Designing an antibody Fv against the BRCT domain of *Idiomarina loihiensis* DNA ligase

Target, the BRCT domain of DNA ligase from Idiomarina loihiensis: VQSDRLSGNTYVITGTLSTMTRDEAKSALEALGAKVASSVSKKTTALVAGENAGSKLTKAQSLGLDILDENALAELLSD
Starting antibody, heavy then light, each chain numbered sequentially: VH: QVQLVQSGSELKKPGASVKVSCKASGYKRKLYVINWVRQAPGQGLEWMGWIFAIFGKQTYAQGFTGRFVFSLDTSVSTAYLQISSLKAEDTAVYYCARYFSKRDRKTNRYVFEAVWGQGTTVTVSS VL: DIQMTQSPSTLSASVGDRVTITCRASQSIIYFLAWYQQKPGKAPKLLIYKASNLESGVPSRFSGSGSGTEFTLTISSLQPDDFATYYCQQLIYKSYTFGQGTKLEIK

Predicted complex (target, then binder):
């Protein structure tokens, strides 16, 4: 079942999540209409950062993007 | 408005079990995420972990693996903390909390909110 | 886990004083720092999120600053209602650790 609740939003997932795999997170976001990209750009709505996030976190910070942690992702998926 | 209402205070003997409930009201969607926080008498706040029901996963902070079990019944919007084999050191106030980020329509940026239950005092004494 | 260290542990001040409370993280938490006020017998109340953003309904005398590993909560003109214990909490990864708290006592 597809929803459009997150339509128009683009997320990048980086690092290790504790309650779900990155593939599970990607599938859940896409089921709500979001796009999940492999790289951060100015079009990125937010970076979802798990532990050991690396260079994508640095780029997201330099572009001034919102950064969501795993609890924020969980709440986003729950809404 | 979102509220978290917890079950009442408990007085228990060592070795018993307790189950603290945390019921959400005012939420438009089913409850999927709850954090638990402990505060022993005269002590600071201690994050115990969280439960994310959509994937059936709990995360427990170091020191809270074993006797502490989180569960969530989304059909009644209620989270539970169960503590087994109670010890005197489990005497504390236990809070449930929900932390969430939502997009602010004016700025298109994510803002943060925190909602806390009123706390449940669990006293373990001989 | 990321350790959060608050100072001072106890602070005594008079009505009207400017007070500051600091919180240090053992590693960078960017700006994912919340400040809470807790009065005896009550749940913590969120004051500041993302290090510097004032929560709705919180008096403007409260402010927060900092990023990375060092953060400050400031009360610009202390009021009697501000007697409480204050906590910082980091909110970046899978562990949401609190500082140990600062008890603010009004002279």
């Amino acid at each position: 079942v597809q929803s459009d609740r997150l339509s128009g939003n683009t997320y990048v997932i980086t690092g290790t999540l504790s309650t779900m795999t990155r593939d599970e997170a990607k599938s859940a976001l896409e089921a709500l209409g979001a796009k999940v990209a492999s790289s951060v750009s100015k079009k990125t709505t937010a970076l979802v950062a798990g532990e050991n996030a690396g260079s994508k976190l640095t780029k997201a910070q330099s572009l001034g993007l919102d950064i969501l942690d795993e609890n924020a992702l969980a709440e986003l998926l729950s809404d | 408005q979102v509220q978290l209402v917890q079950s009442g205070s408990e007085l228990k003997k060592p070795g018993a079990s307790v189950k603290v409930s945390c019921k959400a009201s005012g939420y438009k969607r089913k409850l999927y995420v709850i954090n638990w926080v402990r505060q022993a008498p005269g002590q600071g706040l201690e994050w115990m972990g969280w439960i994310f029901a959509i994937f059936g996963k709990q995360t427990y902070a170091q020191g809270f693996t074993g006797r502490f079990v989180f569960s969530l019944d989304t059909s009644v919007s209620t989270a539970y903390l169960q503590i087994s084999s109670l010890k005197a050191e489990d005497t504390a106030v236990y809070y449930c909390a929900r932390y969430f980020s939502k997009r602010d329509r004016k700025t298109n940026r994510y803002v943060f909110e925190a909602v806390w239950g009123q706390g449940t005092t669990v006293t373990v004494s001989s | 886990d990321i350790q959060m260290t608050q100072s001072p542990s106890t602070l005594s001040a008079s009505v009207g004083d400017r007070v500051t409370i600091t919180c240090r993280a053992s590693q960078s938490i960017i700006y994912f720092l919340a400040w809470y006020q807790q009065k005896p017998g009550k749940a913590p109340k969120l004051l500041i999120y993302k290090a510097s953003n004032l929560e709705s309904g919180v008096p403007s005398r409260f402010s927060g600053s900092g990023s990375g590993t060092e953060f400050t909560l400031t009360i610009s003109s202390l009021q009697p209602d501000d007697f409480a214990t204050y906590y910082c909490q980091q909110l970046i990864y899978k562990s949401y650790t609190f500082g140990q708290g600062t008890k603010l006592e009004i002279k």

Nothing here was measured in a binding experiment; the structures and the outcomes alike come from a structure prediction model.

Problem. In the starting design, heavy K57 sits in CDR-H2 and lies against target T19. Consider the single mutation heavy K57R. If it were made, would you predict a stronger or a weaker binder?

Solution. Stronger, by prediction, and this variant becomes the running best. R57 stays against target T19 and adds a salt bridge with target E24. Both side chains are positive, so the likely gain is arginine's better placement for pairing with that acid.

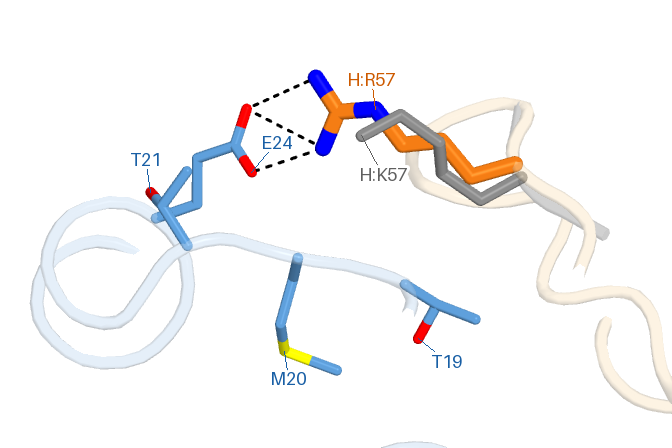
Close-up of heavy K57R near target T19, M20, T21 and E24, with the old side chain gray, the new one orange and the target's residues blue. Throughout, dashed lines are the polar contacts of just the one model drawn; the text goes by what most predictions agree on, which may be fewer bonds.

Problem. Heavy V33 in CDR-H1 rests on target A74 and E75, while heavy F100 in CDR-H3 only grazes E75. Relative to the running best, is the heavy V33L/F100S variant predicted to be a tighter or a looser binder of the target?

Solution. Looser, the model predicts, so the running best stays. L33 now rests on target N71 instead, and S100 makes only slight contact with N71 and E75. Replacing a large ring with a small polar side chain may be part of the cost, but the two mutations are not separated here.

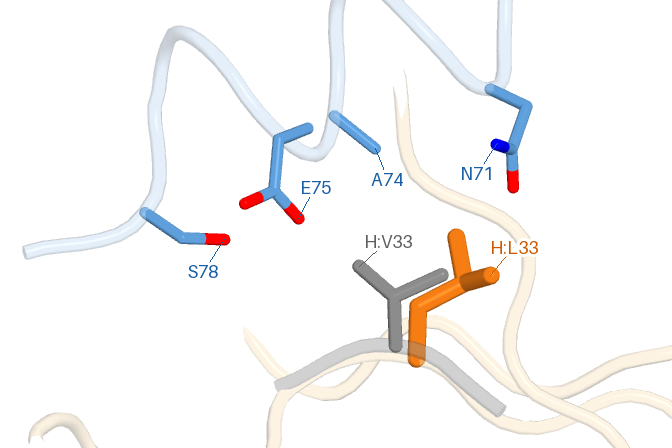
Close-up of heavy V33L near target N71, A74, E75 and S78.

Problem. Four mutations come together: heavy F55Y/F112R and light I30V/F32N. Heavy F55 (CDR-H2) lies against target M20 and E24, and heavy F112 (CDR-H3) has no lasting contact. In CDR-L1, light I30 touches target L57, Q61 and I67, and light F32 touches I67. Is this variant a predicted improvement over the running best?

Solution. Yes, a predicted improvement, and all four mutations are carried forward. Y55 keeps its contacts and hydrogen-bonds to the backbone of target E24. R112 forms a salt bridge with target D69, N32 hydrogen-bonds to the backbone of I67, and V30 keeps its old neighbors. The new polar and charged partners plausibly help, though no single mutation can be credited.

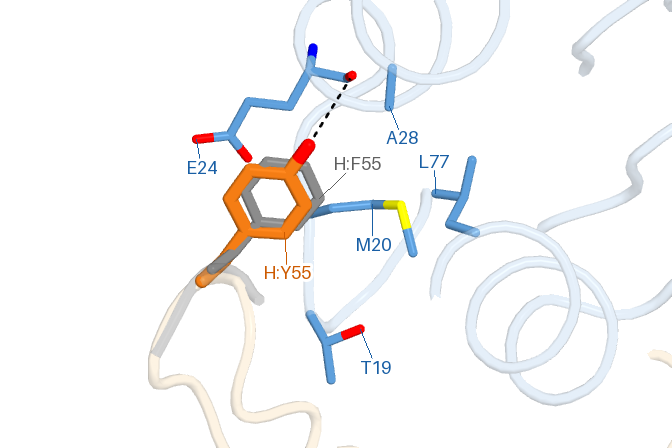
Close-up of heavy F55Y near target T19, M20, E24, A28 and L77.

Problem. Heavy F52 in CDR-H2 lies against target T19, M20, A74 and L77. Nearby, heavy Y55 contacts M20 and E24 and bonds to the E24 backbone. Does the heavy F52I/Y55S variant enhance predicted binding?

Solution. No, it sharply reduces predicted binding, and the running best stays. The model can no longer place either new side chain with confidence. Both mutations remove an aromatic ring, which probably costs much of the contact surface, but their shares are unknown.

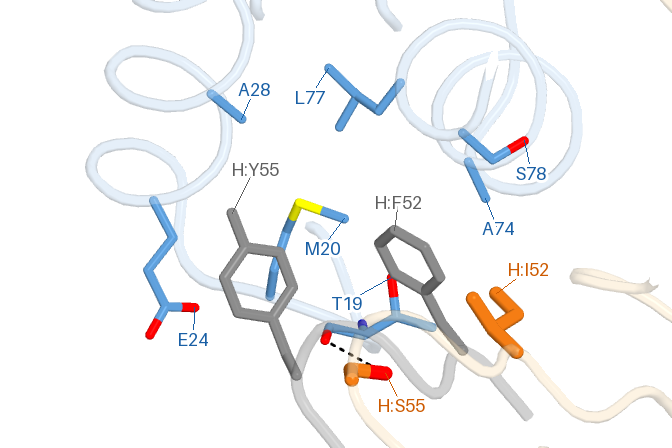
Close-up of heavy F52I and Y55S near target T19, M20, E24, A28, A74, L77 and S78.

Problem. Heavy I54 in CDR-H2 grazes target L77 and S78; its neighbor Y55 has the contacts just described. Explain what heavy I54L/Y55H does to the predicted binding.

Solution. It impairs predicted binding, so the running best is unchanged. H55 still lies against target M20 and E24 but loses the hydrogen bond to the E24 backbone, and L54 has no lasting contact. Histidine's smaller, more polar ring may suit this spot less well, though I54L could share the blame.

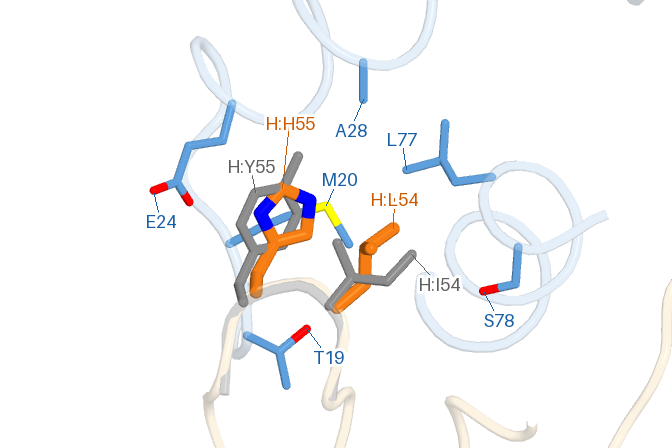
Close-up of heavy Y55H and I54L near target T19, M20, E24, A28, L77 and S78.

Problem. Heavy Y110 in CDR-H3 hydrogen-bonds to target Y11, lies against A46, D66 and L68, and bonds to D66 through its own backbone. Light Y96 in CDR-L3 hydrogen-bonds to target D69 and to the backbone of N71, and rests on both residues. If heavy Y110N and light Y96F were made together, would you predict a stronger or a weaker binder?

Solution. Much weaker, by prediction; the running best stays. N110 keeps only its contact with target D66, and F96 still rests on D69 and N71 but without its hydrogen bonds. Heavy R103 also loses its bond to target N9. Each mutation removes a tyrosine hydroxyl, a likely source of loss, but the pair cannot be split.

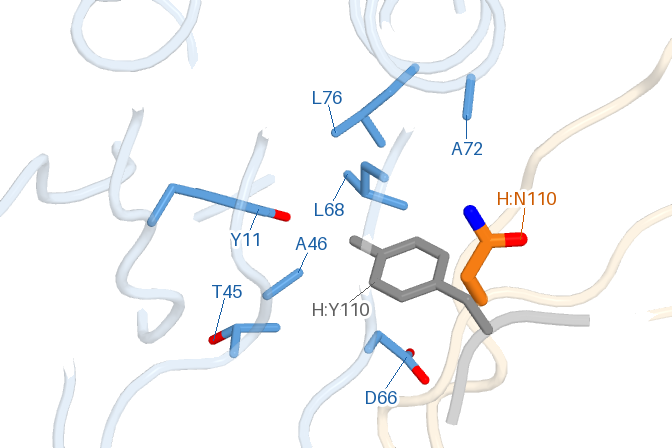
Close-up of heavy Y110N near target Y11, T45, A46, D66, L68, A72 and L76.

Problem. Heavy Y99 in CDR-H3 makes only slight contact with target N71 and E75. Relative to the running best, is the single-mutation variant heavy Y99D predicted to be tighter or looser?

Solution. Far looser, the model predicts, and the running best stays. D99 has no reliable position in the model. A negative charge near target E75 may be repelled, but Y99's few contacts do not explain so large a loss.

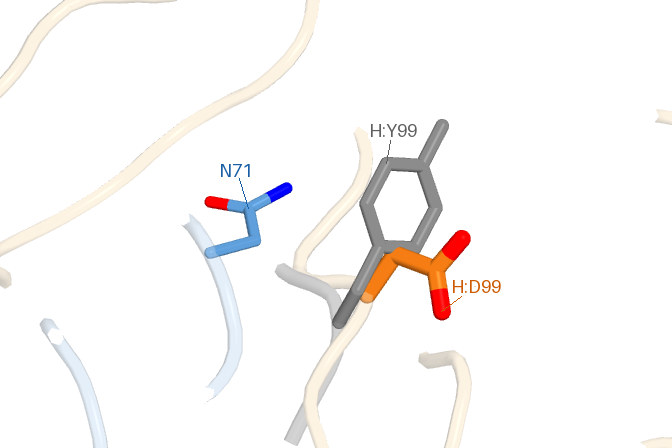
Close-up of heavy Y99D near target N71.

Problem. Return to heavy Y55, which lies against target M20 and E24 and hydrogen-bonds to the E24 backbone. This time it changes alone, to isoleucine. Is heavy Y55I a predicted improvement over the running best?

Solution. No, it is a large predicted step backward, and the running best stays. I55 touches target T19 and M20 but no longer E24, and heavy T59 loses its contact with S18. Since nothing else was changed, the loss belongs to this mutation, probably because isoleucine lacks the broad aromatic ring.

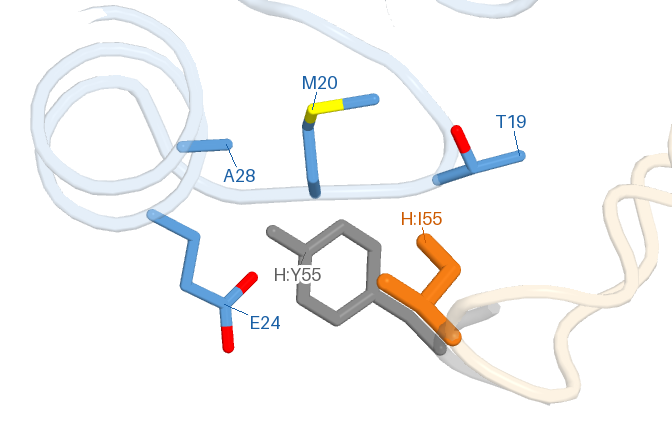
Close-up of heavy Y55I near target T19, M20, E24 and A28.

Problem. Four mutations again: heavy Q58T/R98Y/S101I and light N32M. Heavy Q58 grazes target T19, heavy R98 forms a salt bridge with E75, heavy S101 touches A72, and light N32 hydrogen-bonds to the backbone of I67. Does this variant enhance predicted binding?

Solution. No, predicted binding is about the same, and the running best is kept. Y98 replaces the salt bridge with a hydrogen bond and close contact to target E75, I101 reaches L76 as well as A72, and M32 rests on I67. T58 still only grazes T19. The likeliest reading is that gains and losses cancel.

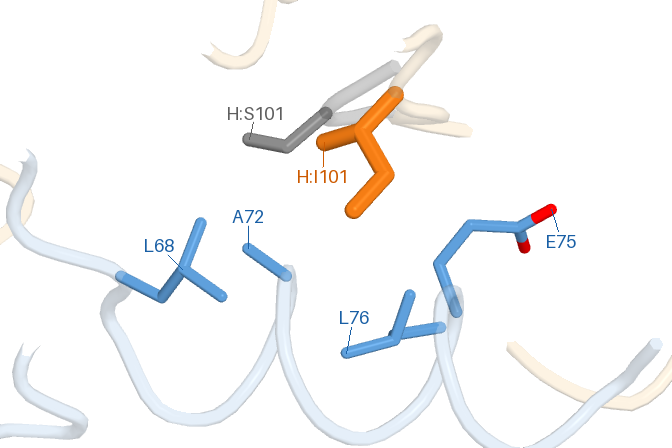
Close-up of heavy S101I near target L68, A72, E75 and L76.

Problem. Heavy Y32 in CDR-H1 rests on target S78, F52 on T19, M20, A74 and L77, and S101 on A72, while Y99 makes slight contact with N71 and E75. Explain what heavy Y32I/F52L/Y99W/S101D does to the predicted binding.

Solution. It impairs predicted binding severely, and the running best stays. I32 has no lasting contact, and L52 keeps target T19 and A74 but loses M20 and L77. W99 still makes only slight contact, and D101 touches L68 and A72. Trading two aromatic rings for smaller aliphatic side chains probably contributes, but four mutations share the result.

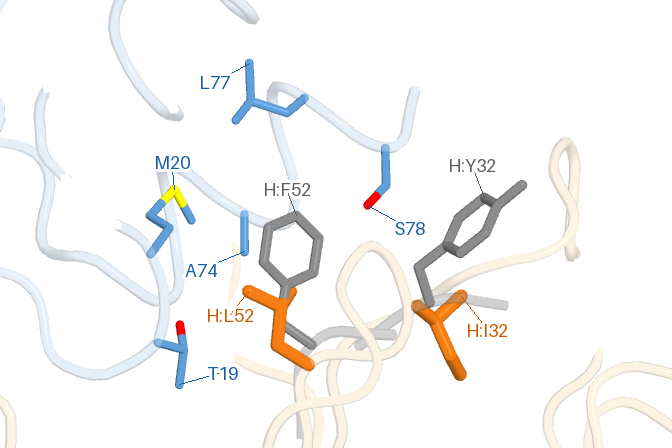
Close-up of heavy F52L and Y32I near target T19, M20, A74, L77 and S78.

Problem. In CDR-L3, light L91 just grazes target D69 and light Y93 rests on E51. If light L91Y/Y93G were made, would you predict a stronger or a weaker binder?

Solution. Stronger, by prediction, and both mutations join the running best. Y91 now lies against target D69, while G93 has no lasting contact. The larger, polar-tipped Y91 may outweigh the contact given up at 93, though the pair was not tested apart.

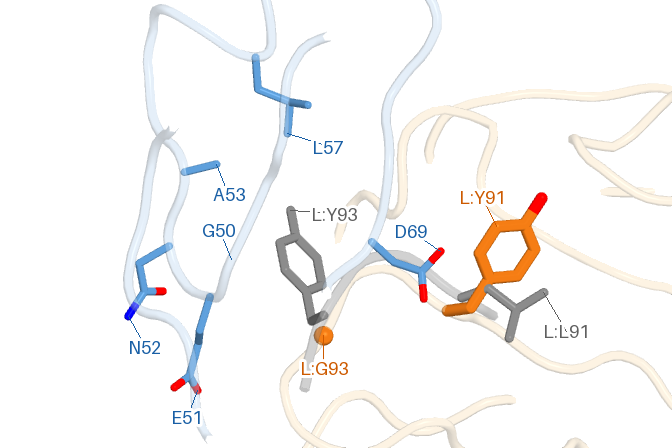
Close-up of light Y93G and L91Y near target G50, E51, N52, A53, L57 and D69.

Problem. Heavy W50 (CDR-H2) lies against target T19, E70, N71 and A74. Heavy R109 (CDR-H3) pairs with D66 and hydrogen-bonds to the G64 backbone. Light Y31 (CDR-L1) touches Q61 and I67 and bonds to the L65 backbone, and light Y96 has its bonds to D69 and the N71 backbone. Relative to the running best, is the heavy W50R/R109K, light Y31H/Y96K variant predicted to be tighter or looser?

Solution. Far looser, the model predicts; the running best stays. None of the four new side chains is placed reliably. Losing the large aromatic surfaces of W50 and Y96 is a likely contributor, but the mutations cannot be ranked.

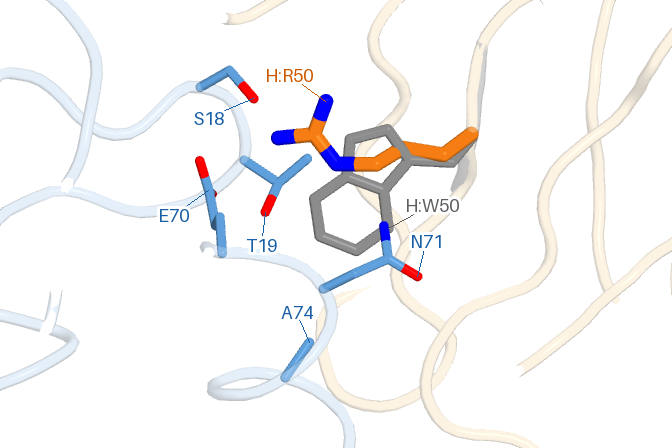
Close-up of heavy W50R, the variant laid onto the earlier design's pose, near target S18, T19, E70, N71 and A74.

Problem. Light K94 in CDR-L3 rests on target E51, and its neighbor S95 has no lasting contact. Is the light K94S/S95Y variant a predicted improvement over the running best?

Solution. Yes, a predicted improvement, and both mutations are carried forward. S94 hydrogen-bonds to target E70 and, through its own backbone, to E51. Y95 also bonds to E51 through its backbone and lies against it, and the backbones of light G93 and target E70 now bond. This fuller hydrogen bonding probably outweighs the lost lysine charge.

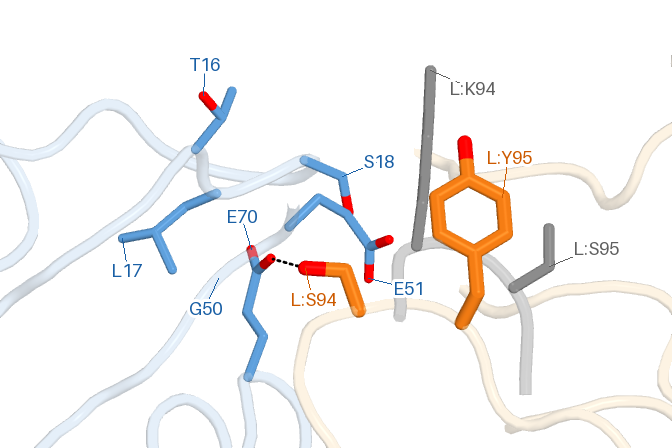
Close-up of light K94S and S95Y near target T16, L17, S18, G50, E51 and E70.

Problem. Now heavy V33L/Y55F with light I29V/Y95T. Heavy V33 rests on target A74 and E75, and heavy Y55 on M20 and E24, without its earlier hydrogen bond in this running best. Light I29 has no lasting contact, and light Y95 has the E51 contacts just gained. Does this variant enhance predicted binding?

Solution. No, predicted binding is about the same, and the running best stays. L33 adds target N71, F55 keeps M20 and E24, T95 keeps its backbone bond to E51, and V29 still has no contact. F55 retains the aromatic ring, which may be why that position tolerates the change.

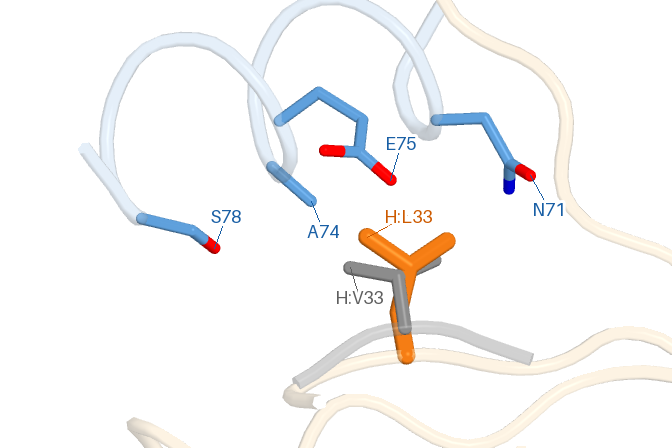
Close-up of heavy V33L near target N71, A74, E75 and S78.

Problem. Heavy F52 lies against target T19, M20 and A74, R98 pairs with E75, and Y110 bonds to Y11 and D66 and rests on D66 and L68. Light G93 shares a backbone-to-backbone bond with E70. Explain what heavy F52L/R98L/Y110D with light G93R does to the predicted binding.

Solution. It impairs predicted binding severely, so the running best stands. R93 gains a salt bridge with target E51, but L98 and D110 have no lasting contact and L52 loses M20. D110 would put a negative charge near target D66, a plausible source of repulsion, though the four mutations are not separated.

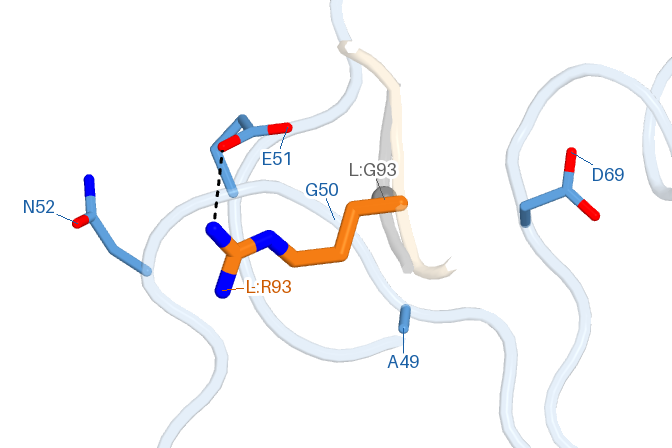
Close-up of light G93R near target A49, G50, E51, N52 and D69.

The overall best is therefore the variant carrying heavy F55Y/K57R/F112R and light I30V/F32N/L91Y/Y93G/K94S/S95Y, predicted to bind far better than the start.
Final sequence: VH: QVQLVQSGSELKKPGASVKVSCKASGYKRKLYVINWVRQAPGQGLEWMGWIFAIYGRQTYAQGFTGRFVFSLDTSVSTAYLQISSLKAEDTAVYYCARYFSKRDRKTNRYVREAVWGQGTTVTVSS VL: DIQMTQSPSTLSASVGDRVTITCRASQSIVYNLAWYQQKPGKAPKLLIYKASNLESGVPSRFSGSGSGTEFTLTISSLQPDDFATYYCQQYIGSYYTFGQGTKLEIK

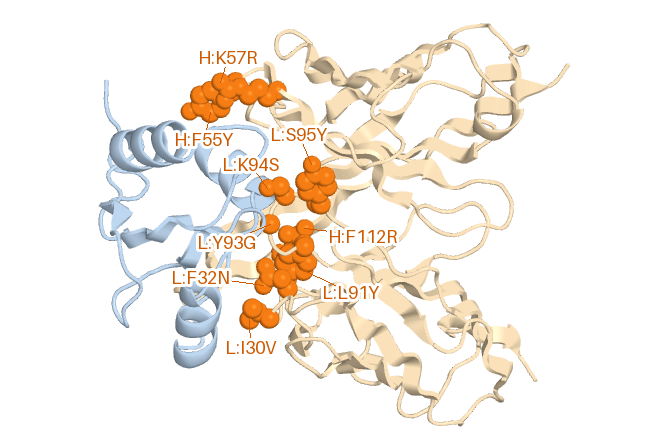
The whole final complex, target pale blue and binder pale orange, with the side chains that differ from the start shown as orange spheres.

What does this target want from a binder? The predictions favor aromatic side chains in heavy CDR-H2. At heavy 55, a tyrosine or phenylalanine suits target M20 and E24; isoleucine alone costs a great deal, and serine and histidine also appear in weaker variants. Keep W50 and F52 too, since every variant changing them falls far behind, though always with other mutations present.

The target's acidic residues favor positive partners: heavy R57 for E24, where arginine alone beats lysine, and, less certainly, heavy R112 for D69 and R109 for D66. A positive charge is not always needed, however: in light CDR-L3, Y91, G93, S94 and Y95 do well beside D69, E51 and E70 through contact and hydrogen bonds.

Tyrosine looks best at heavy 110 and light 96, where every replacement tried sits in a far weaker variant, again in company. Keep heavy Y99 as well: aspartate there is very costly by itself, for reasons the contacts leave unclear. Heavy 33 and 101 and light 32 seem more forgiving, each having changed in at least one variant that held level. Above all, the predictions advise against trading the central aromatic rings for small or aliphatic side chains, and against adding negative charge beside the target's own acids.